# Nanobody substitutions against a SiaC family protein

The target was a SiaC family regulatory phosphoprotein domain-containing protein from the Bacteroidota/Chlorobiota group.

Target sequence: MEDLIIRGEKKTYFTPDVNFSASTGICTISGESYQEETFEFFNRLIAWLEEYIVKIRKPIEMNYKLTYFNTSSARAIQEMVIMLKKYKDQGGNVTINWYYVDEEDSTYEEAEDMQAQVGIRFNMIKMEGND

Starting nanobody, numbered sequentially along the chain: QVQLVESGGGSVQAGGSLRLSCVASGDTLFIRIMGWFRQAPGKEREGVAALSVSLGLTYYADSVKGRFTVSLDNAKNTVYLQMNSLKPEDTALYYCAADRAVFTDQLDPKSYGYWGQGTQVTVSA

Co-folded model of the target and the binder:
């Protein structure tokens, strides 16, 4: 299967940058997500993860480096986390790294809520102040 | 939540055909897999067929391969099971199931989170 590489847009709508590596299982989504077509965008990411889980079945390292995301994006991200938890429960090797700038950020609070609701722990990684 | 409603069950003689339907409703946007399962009296529930919604991949139990076909009408949130060349051993309560994730075994009932109430299929000799 091919890598998933998407360059984010920053016009009327913001879509994040995506780099999912089929050879390493290292997956990164970064930037901001504020968009009208949320399902269409995130379905590409979720479908890539489905194919990786079904066909490759190697370790996944998911890196969330999001500075902002709206409610519909949060829902789609939670669906990604649910899929990763199920893979882990079935014997898959899954690491989820959640990068944040400040514990008062809404993205930090969303990550804490997702961990509790889904039942999987993230590595919460504080970014340096020179980001 | 997701609700699943099966229909199309009934009685048929061996060699006949039936088409089961399962309509999904509610929060269906992130359903990733839909499947058909069956349970005969005194037996455990077993996987029959499944379909990955986004990948379009289909999975069949060996006992039904070549006779049964699973398909999806995404616009209607409906999965079908076309059952041809039916045998008495296909007699069972047939369940529709769905989930928001994919699995290592797509025919394992323990992996599915959403279930219908079932529709009876009876195949007489």
């Amino acid at each position: 299967m091919e890598d998933l590489i998407i360059r984010g847009e920053k016009k009327t709508y913001f879509t994040p940058d995506v780099n999912f590596s089929a050879s390493t299982g290292i997956c990164t989504i970064s930037g901001e997500s504020y968009q009208e077509e949320t399902f269409e965008f995130f379905n590409r990411l979720i479908a890539w993860l489905e194919e990786y889980i079904v066909k490759i079945r190697k370790p996944i390292e998911m890196n969330y480096k999001l500075t902002y995301f709206n409610t519909s994006s949060a829902r789609a991200i939670q669906e990604m986390v649910i899929m990763l938890k199920k893979y882990k429960d079935q014997g898959g090797n899954v690491t989820i790294n959640w990068y944040y700038v400040d514990e008062e950020d809404s993205t930090y609070e969303e990550a804490e809520d997702m961990q509790a609701q889904v039942g999987i722990r993230f590595n919460m990684i504080k970014m340096e102040g020179n980001d | 939540q997701v609700q699943l409603v099966e229909s199309g069950g009934g009685s048929v003689q061996a060699g006949g055909s039936l088409r089961l339907s399962c309509v999904a409703s509610g929060d269906t946007l992130f359903i990733r897999i839909m499947g058909w399962f069956r349970q005969a009296p005194g037996k455990e529930r077993e996987g029959v067929a499944a379909l990955s919604v986004s990948l379009g991949l289909t999975y069949y139990a060996d006992s039904v391969k070549g006779r049964f076909t699973v398909s999806l009408d995404n616009a209607k949130n409906t999965v079908y099971l076309q059952m041809n060349s039916l045998k008495p051993e296909d007699t069972a309560l047939y369940y529709c199931a769905a989930d928001r994730a994919v699995f290592t075994d797509q025919l394992d009932p323990k992996s599915y989170g959403y279930w219908g109430q079932g529709t009876q299929v009876t195949v007489s000799a």

All structures and binding outcomes here were computed from modelled complexes, not measured.

## Trial 1: F30S + S54A + D99E

In the starting nanobody, F30 (CDR1) lay against target F39, I46, R75, A76 and E79. Binder S54 (CDR2) hydrogen-bonded to target E50, and binder D99 (CDR3) formed a salt bridge with target K86.

Binding-wise, the variant was predicted to be severely impaired, with no reliable pose. Losing the broad aromatic contact was a plausible cause, though the three substitutions could not be separated.

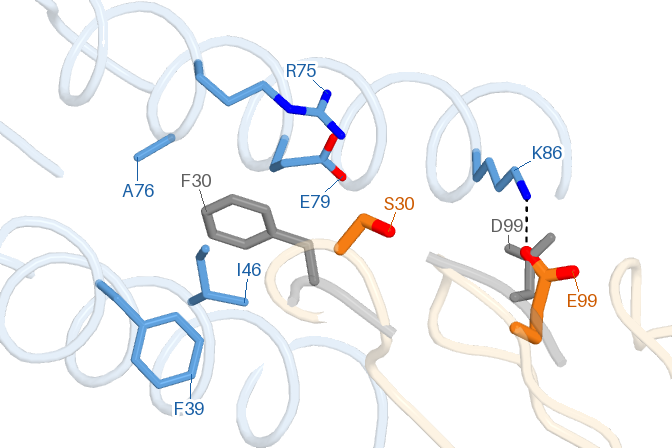
F30S + D99E, with old side chains gray, new ones orange and target F39, I46, R75, A76, E79 and K86 blue. Dashes in these pictures mark polar contacts in a single prediction; a bond that most other predictions lack is treated as absent in the text.

## Trial 2: R100F

Binder R100 (CDR3) rested on target E79 and formed a salt bridge with it, despite the like charge of target R75 nearby.

The substitution greatly worsened predicted binding, leaving the complex uncertain. Phenylalanine cannot pair with a carboxylate, so the salt bridge probably mattered more than any repulsion.

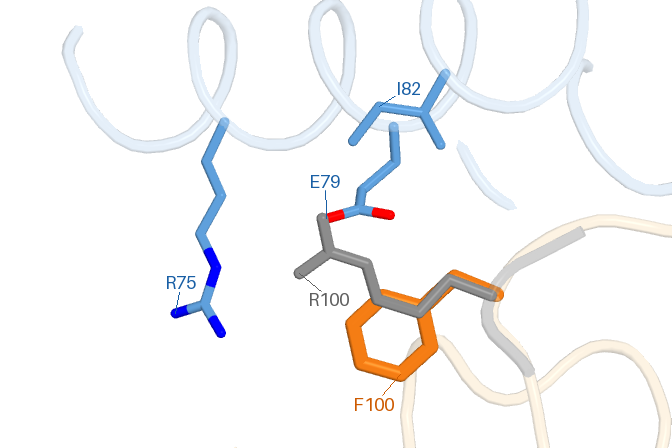
R100F beside target R75, E79 and I82.

## Trial 3: F103P

Binder F103 (CDR3) leaned on target K86 and Q90.

Against the parent sequence (the best design so far), F103P was computed to be worse. Proline only grazed those residues, and binder V102 lost its packing against target V54, although binder T104 gained a hydrogen bond to target Q90. The small, rigid ring probably covered less surface and distorted the loop.

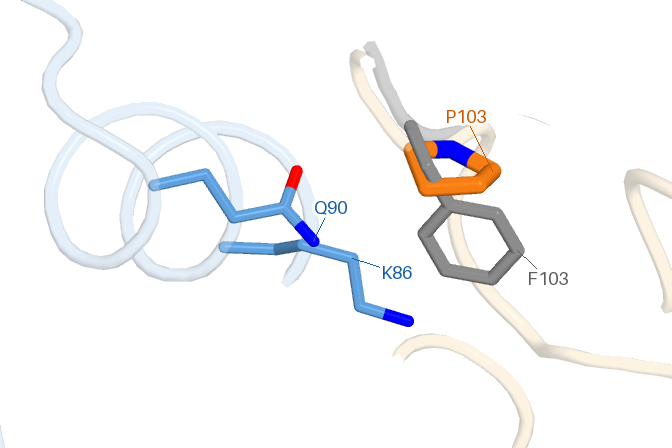
F103P beside target K86 and Q90.

## Trial 4: S52L

Binder S52 (CDR2) only brushed target E50.

Predicted binding improved, and S52L entered the parent sequence. Leucine settled against target V54, while binder S54 lost its hydrogen bond to target E50. Covering a hydrophobic helix residue apparently outweighed that polar bond.

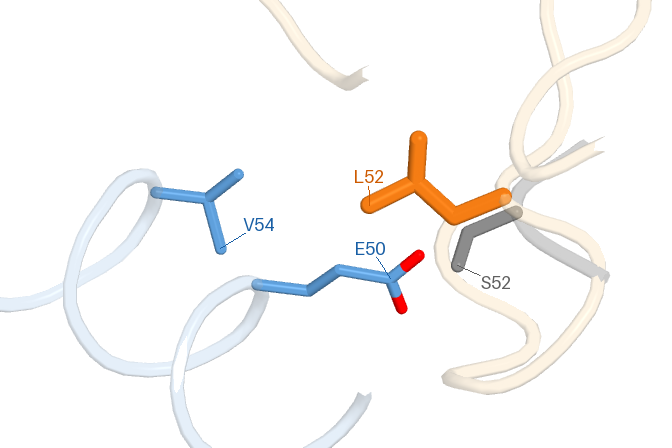
S52L beside target E50 and V54.

## Trial 5: L29G + Y59M

Binder L29 (CDR1) sat against target F39, and binder Y59 (CDR2) lightly touched target V54.

This pair greatly weakened modelled binding, and no dependable pose emerged. Glycine removes a hydrophobic side chain and loosens the backbone, which may have been the cause, but Y59M could also have contributed.

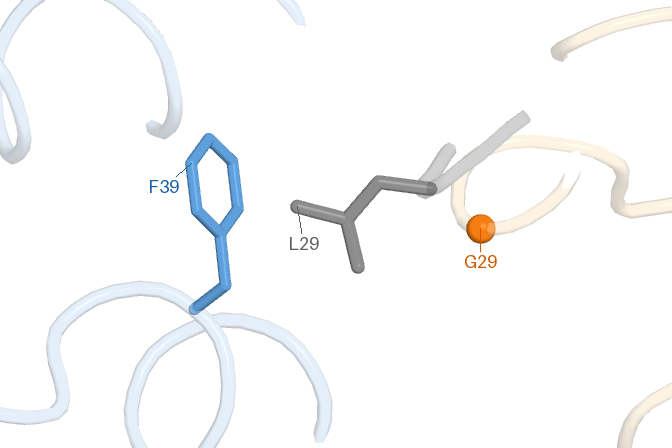
L29G beside target F39.

## Trial 6: F30L

Binder F30 spanned target F39, I46, R75, A76 and E79.

Relative to the parent sequence, F30L was predicted to be worse. The nanobody adopted a different pose, in which leucine held no consistent target contact. Hydrophobicity alone seemed insufficient here, with the ring's size and flat shape probably needed.

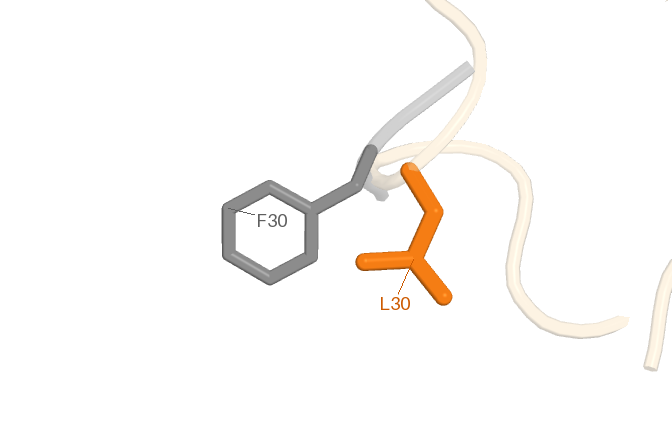
F30L, with the old binder laid onto the new pose and no target residue close enough to draw.

## Trial 7: I31L + V53I

Neither binder I31 (CDR1) nor binder V53 (CDR2) made lasting contact with the target.

The variant was predicted to bind better, and both substitutions were carried forward. The new residues made no lasting contact either, so the interface did not explain the gain.

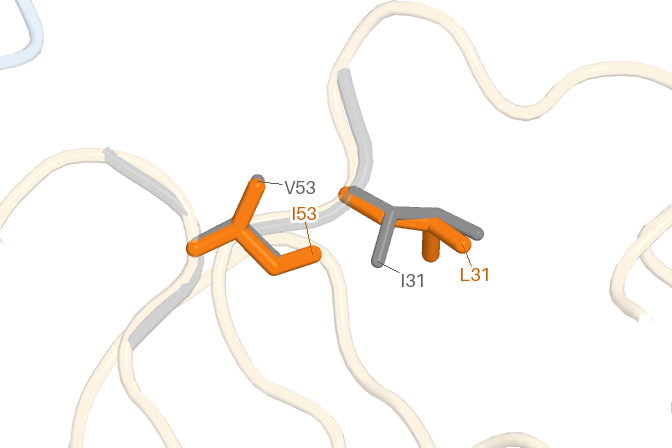
I31L + V53I, with no target residue close enough to draw.

## Trial 8: R100L + V102I

In CDR3, binder R100 paired with target E79 near target R75, and binder V102 nestled against target E50, I53 and V54.

Together the substitutions sharply reduced predicted binding, and the nanobody could not be placed with confidence. As in trial 2, a hydrophobic residue at position 100 removed the salt bridge, a likely explanation. The effect of V102I alone remained unknown.

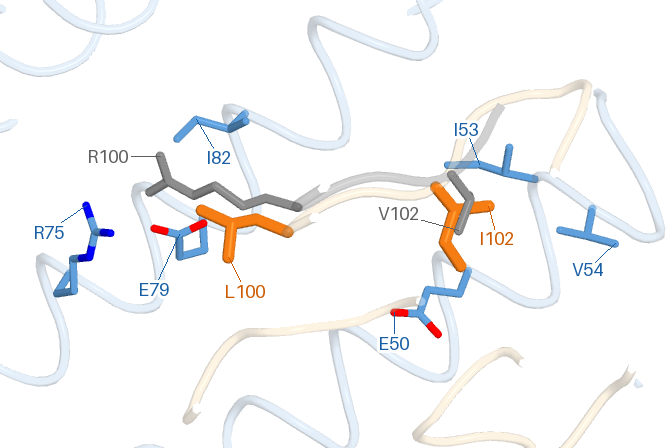
R100L + V102I beside target E50, I53, V54, R75, E79 and I82.

## Trial 9: L29F

Binder L29 rested against target F39.

Compared with the parent sequence, L29F came out worse in prediction. The ring touched target F39 and also N43, but binder F30 lost contact with target A76. In this background, the extra bulk may have nudged its neighbour out of place.

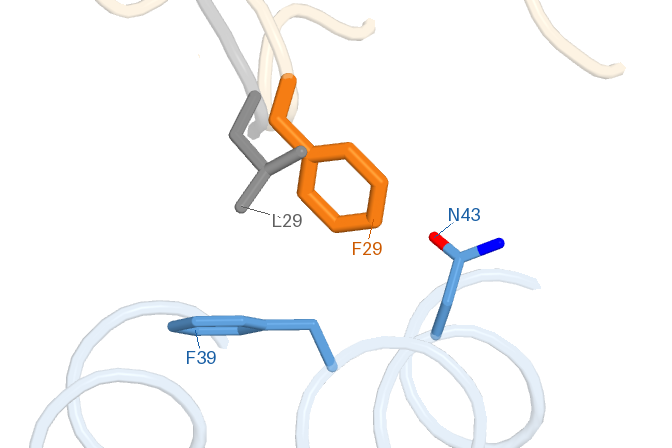
L29F beside target F39 and N43.

## Trial 10: L52S + L55F

In CDR2 of the parent sequence's model, L52 now only skimmed target V54, while L55 lay along target E50 and E51.

Binding-wise, the variant was predicted to be much poorer. F55 kept the same partners, S52 brushed target E50, the binder S54 hydrogen bond returned, and binder R100 packed against target E79. However, binder R32, A101 and V102 lost packing against target M83, K86 and E50 respectively, and binder D27 approached the like-charged target E79. Undoing S52L probably contributed, and the larger F55 may also have disturbed the fit.

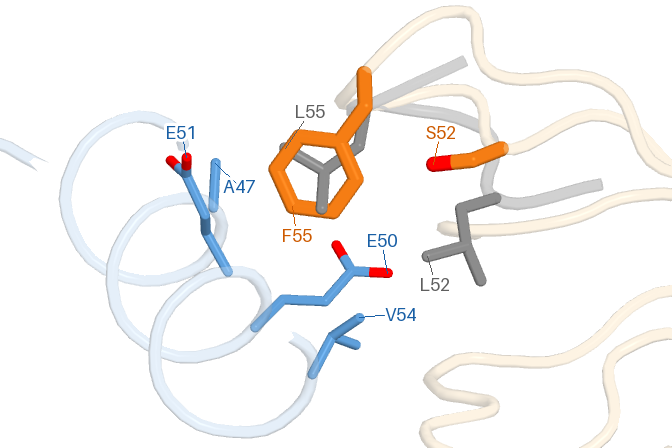
L52S + L55F beside target A47, E50, E51 and V54.

## Trial 11: R32N

Binder R32 (CDR1) hydrogen-bonded to target N43 and stretched across target I46, E50 and M83.

The substitution cut predicted binding heavily and left no credible pose. Asparagine probably lacked both the reach to span these residues and the positive charge to complement E50.

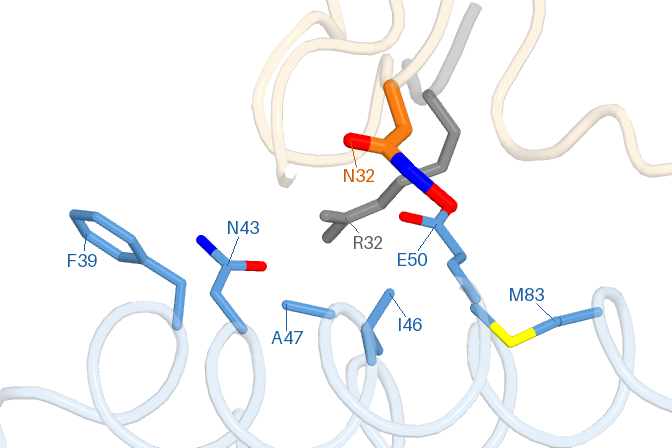
R32N beside target F39, N43, I46, A47, E50 and M83.

## Trial 12: L29I + L57I

Binder L29 contacted target F39, and binder L57 (CDR2) grazed target V54 and K55.

The pair was computed to be about equivalent to the parent sequence, which was retained. I29 still met target F39, and I57 brushed only target K55. Swapping leucine for its isomer apparently preserved enough hydrophobic contact.

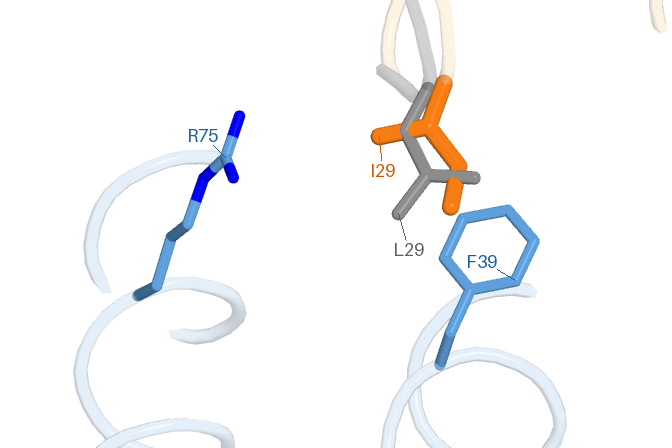
L29I beside target F39 and R75.

## Trial 13: F103P + S111H

In CDR3, binder F103 lay against target K86 and Q90. Binder S111 had a backbone hydrogen bond with K86 and a further hydrogen bond to Q90.

Predicted binding was badly impaired, with no trustworthy pose. F103P alone had cost less in an earlier background, so the bulky histidine may have added to the disruption.

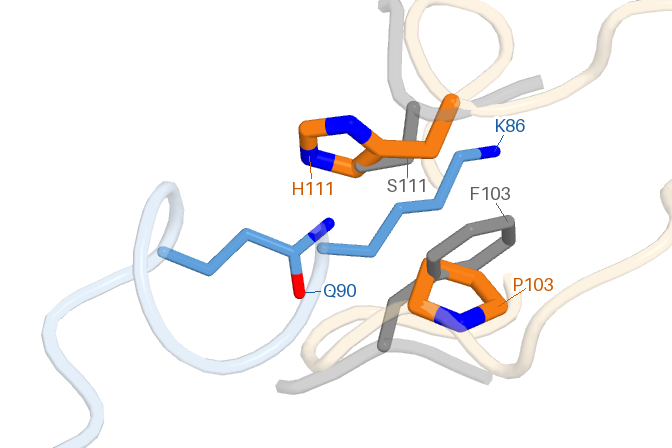
F103P + S111H beside target K86 and Q90.

## Trial 14: L29F + L57I + G113D

Binder L29 sat on target F39, binder L57 skimmed target V54 and K55, and binder G113 (CDR3) had no lasting target contact.

This combination improved modelled binding, and all three substitutions joined the parent sequence. F29 covered target F39, E40 and N43, I57 grazed target V54, and D113 formed a salt bridge with target K86. Binder L55 and R100 gained packing against target V54 and E79 respectively, while binder F103 lost its packing and S111 its backbone bond with K86.

L29F alone had been unfavorable and L57I had been part of a neutral pair. The new salt bridge was therefore a plausible contributor, but no variant isolated it.

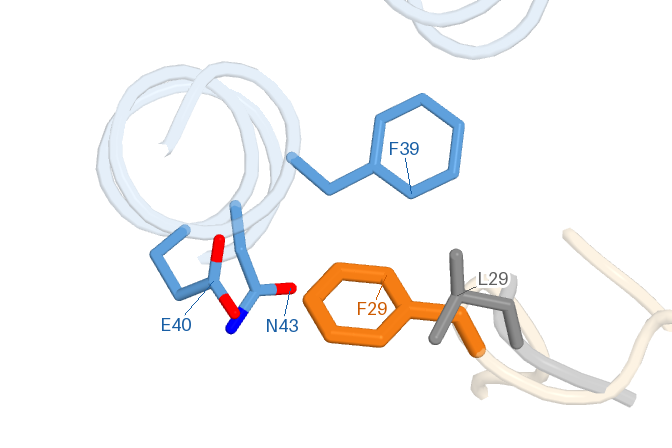
L29F beside target F39, E40 and N43.

## Trial 15: R32K + D99H + T104I

Binder R32 contacted target N43, I46 and M83 and formed a salt bridge with target E50. Binder D99 paired with target K86. Binder T104 (CDR3) rested on target R57 and hydrogen-bonded to both it and target Q90.

The variant was predicted to be roughly level with the parent sequence and was not adopted. Its pose differed: K32 kept only the E50 salt bridge, H99 had no consistent contact, and I104 brushed target F39 and R75. Lysine's length and charge may have helped, but the tie said little about tolerance in the original pose.

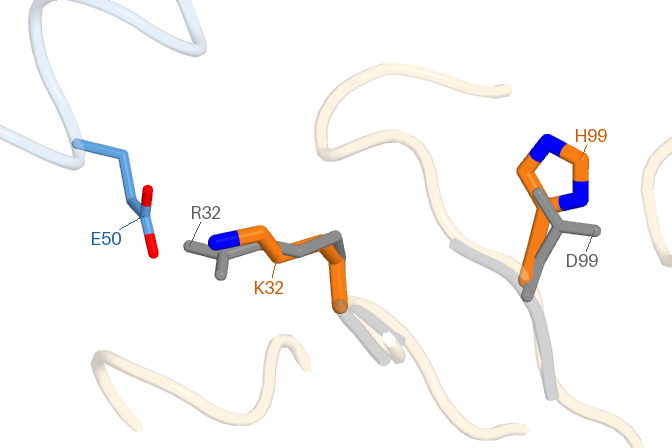
R32K + D99H beside target E50, with the old binder laid onto the new pose.

## Trial 16: S54N

Binder S54 made only glancing contact with target A47 and E50.

The substitution left predicted binding essentially unchanged and was not kept. Asparagine touched the same residues just as lightly, suggesting that either small polar side chain fitted.

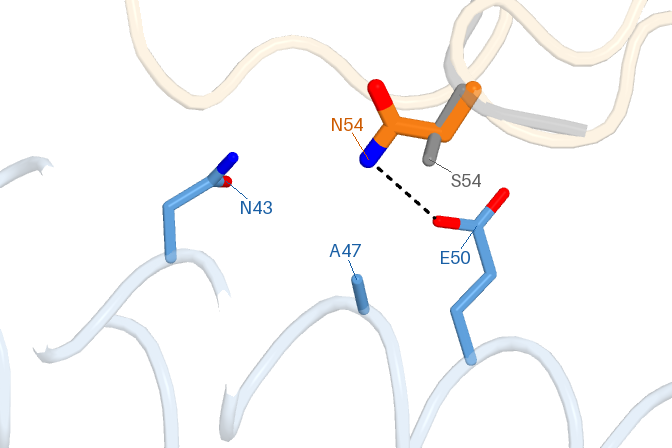
S54N beside target N43, A47 and E50.

## Final design and target preferences

The best design came from trial 14 and carried L29F + I31L + S52L + V53I + L57I + G113D. It was predicted to bind far better than the starting nanobody, with a confidently modelled interface.

Final sequence: QVQLVESGGGSVQAGGSLRLSCVASGDTFFLRIMGWFRQAPGKEREGVAALLISLGITYYADSVKGRFTVSLDNAKNTVYLQMNSLKPEDTALYYCAADRAVFTDQLDPKSYDYWGQGTQVTVSA

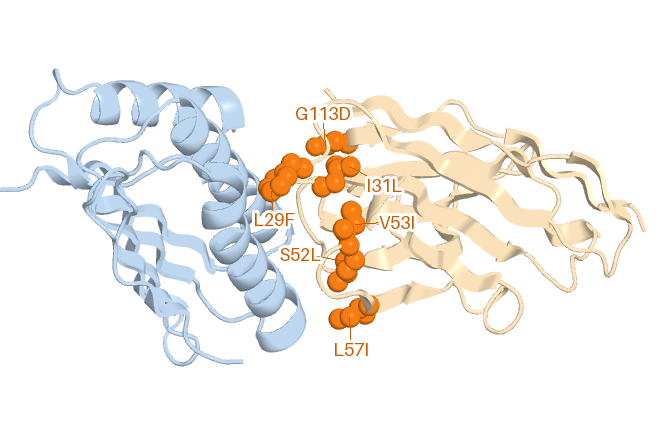
The final complex, with the target pale blue, the binder pale orange and side chains that differ from the start as orange spheres.

On this largely helical site, the predictions favored an aromatic ring at binder position 30, between target F39, I46 and A76, with a hydrophobic neighbour at 29. Phenylalanine at 29 was favored only in combination. Target V54 suited aliphatic cover from binder L52, L55 and V102, while binder F103 and T104 engaged target Q90.

The models also favored complementary charges: long, positive side chains at binder 32 and 100 for target E50 and E79, and acidic ones at binder 27 for target R75 and at 99 and 113 for target K86. The acidic residues' individual contributions were not isolated.

The predictions argued against shrinking binder F30, putting a short neutral residue at 32, making 100 hydrophobic or placing proline at 103.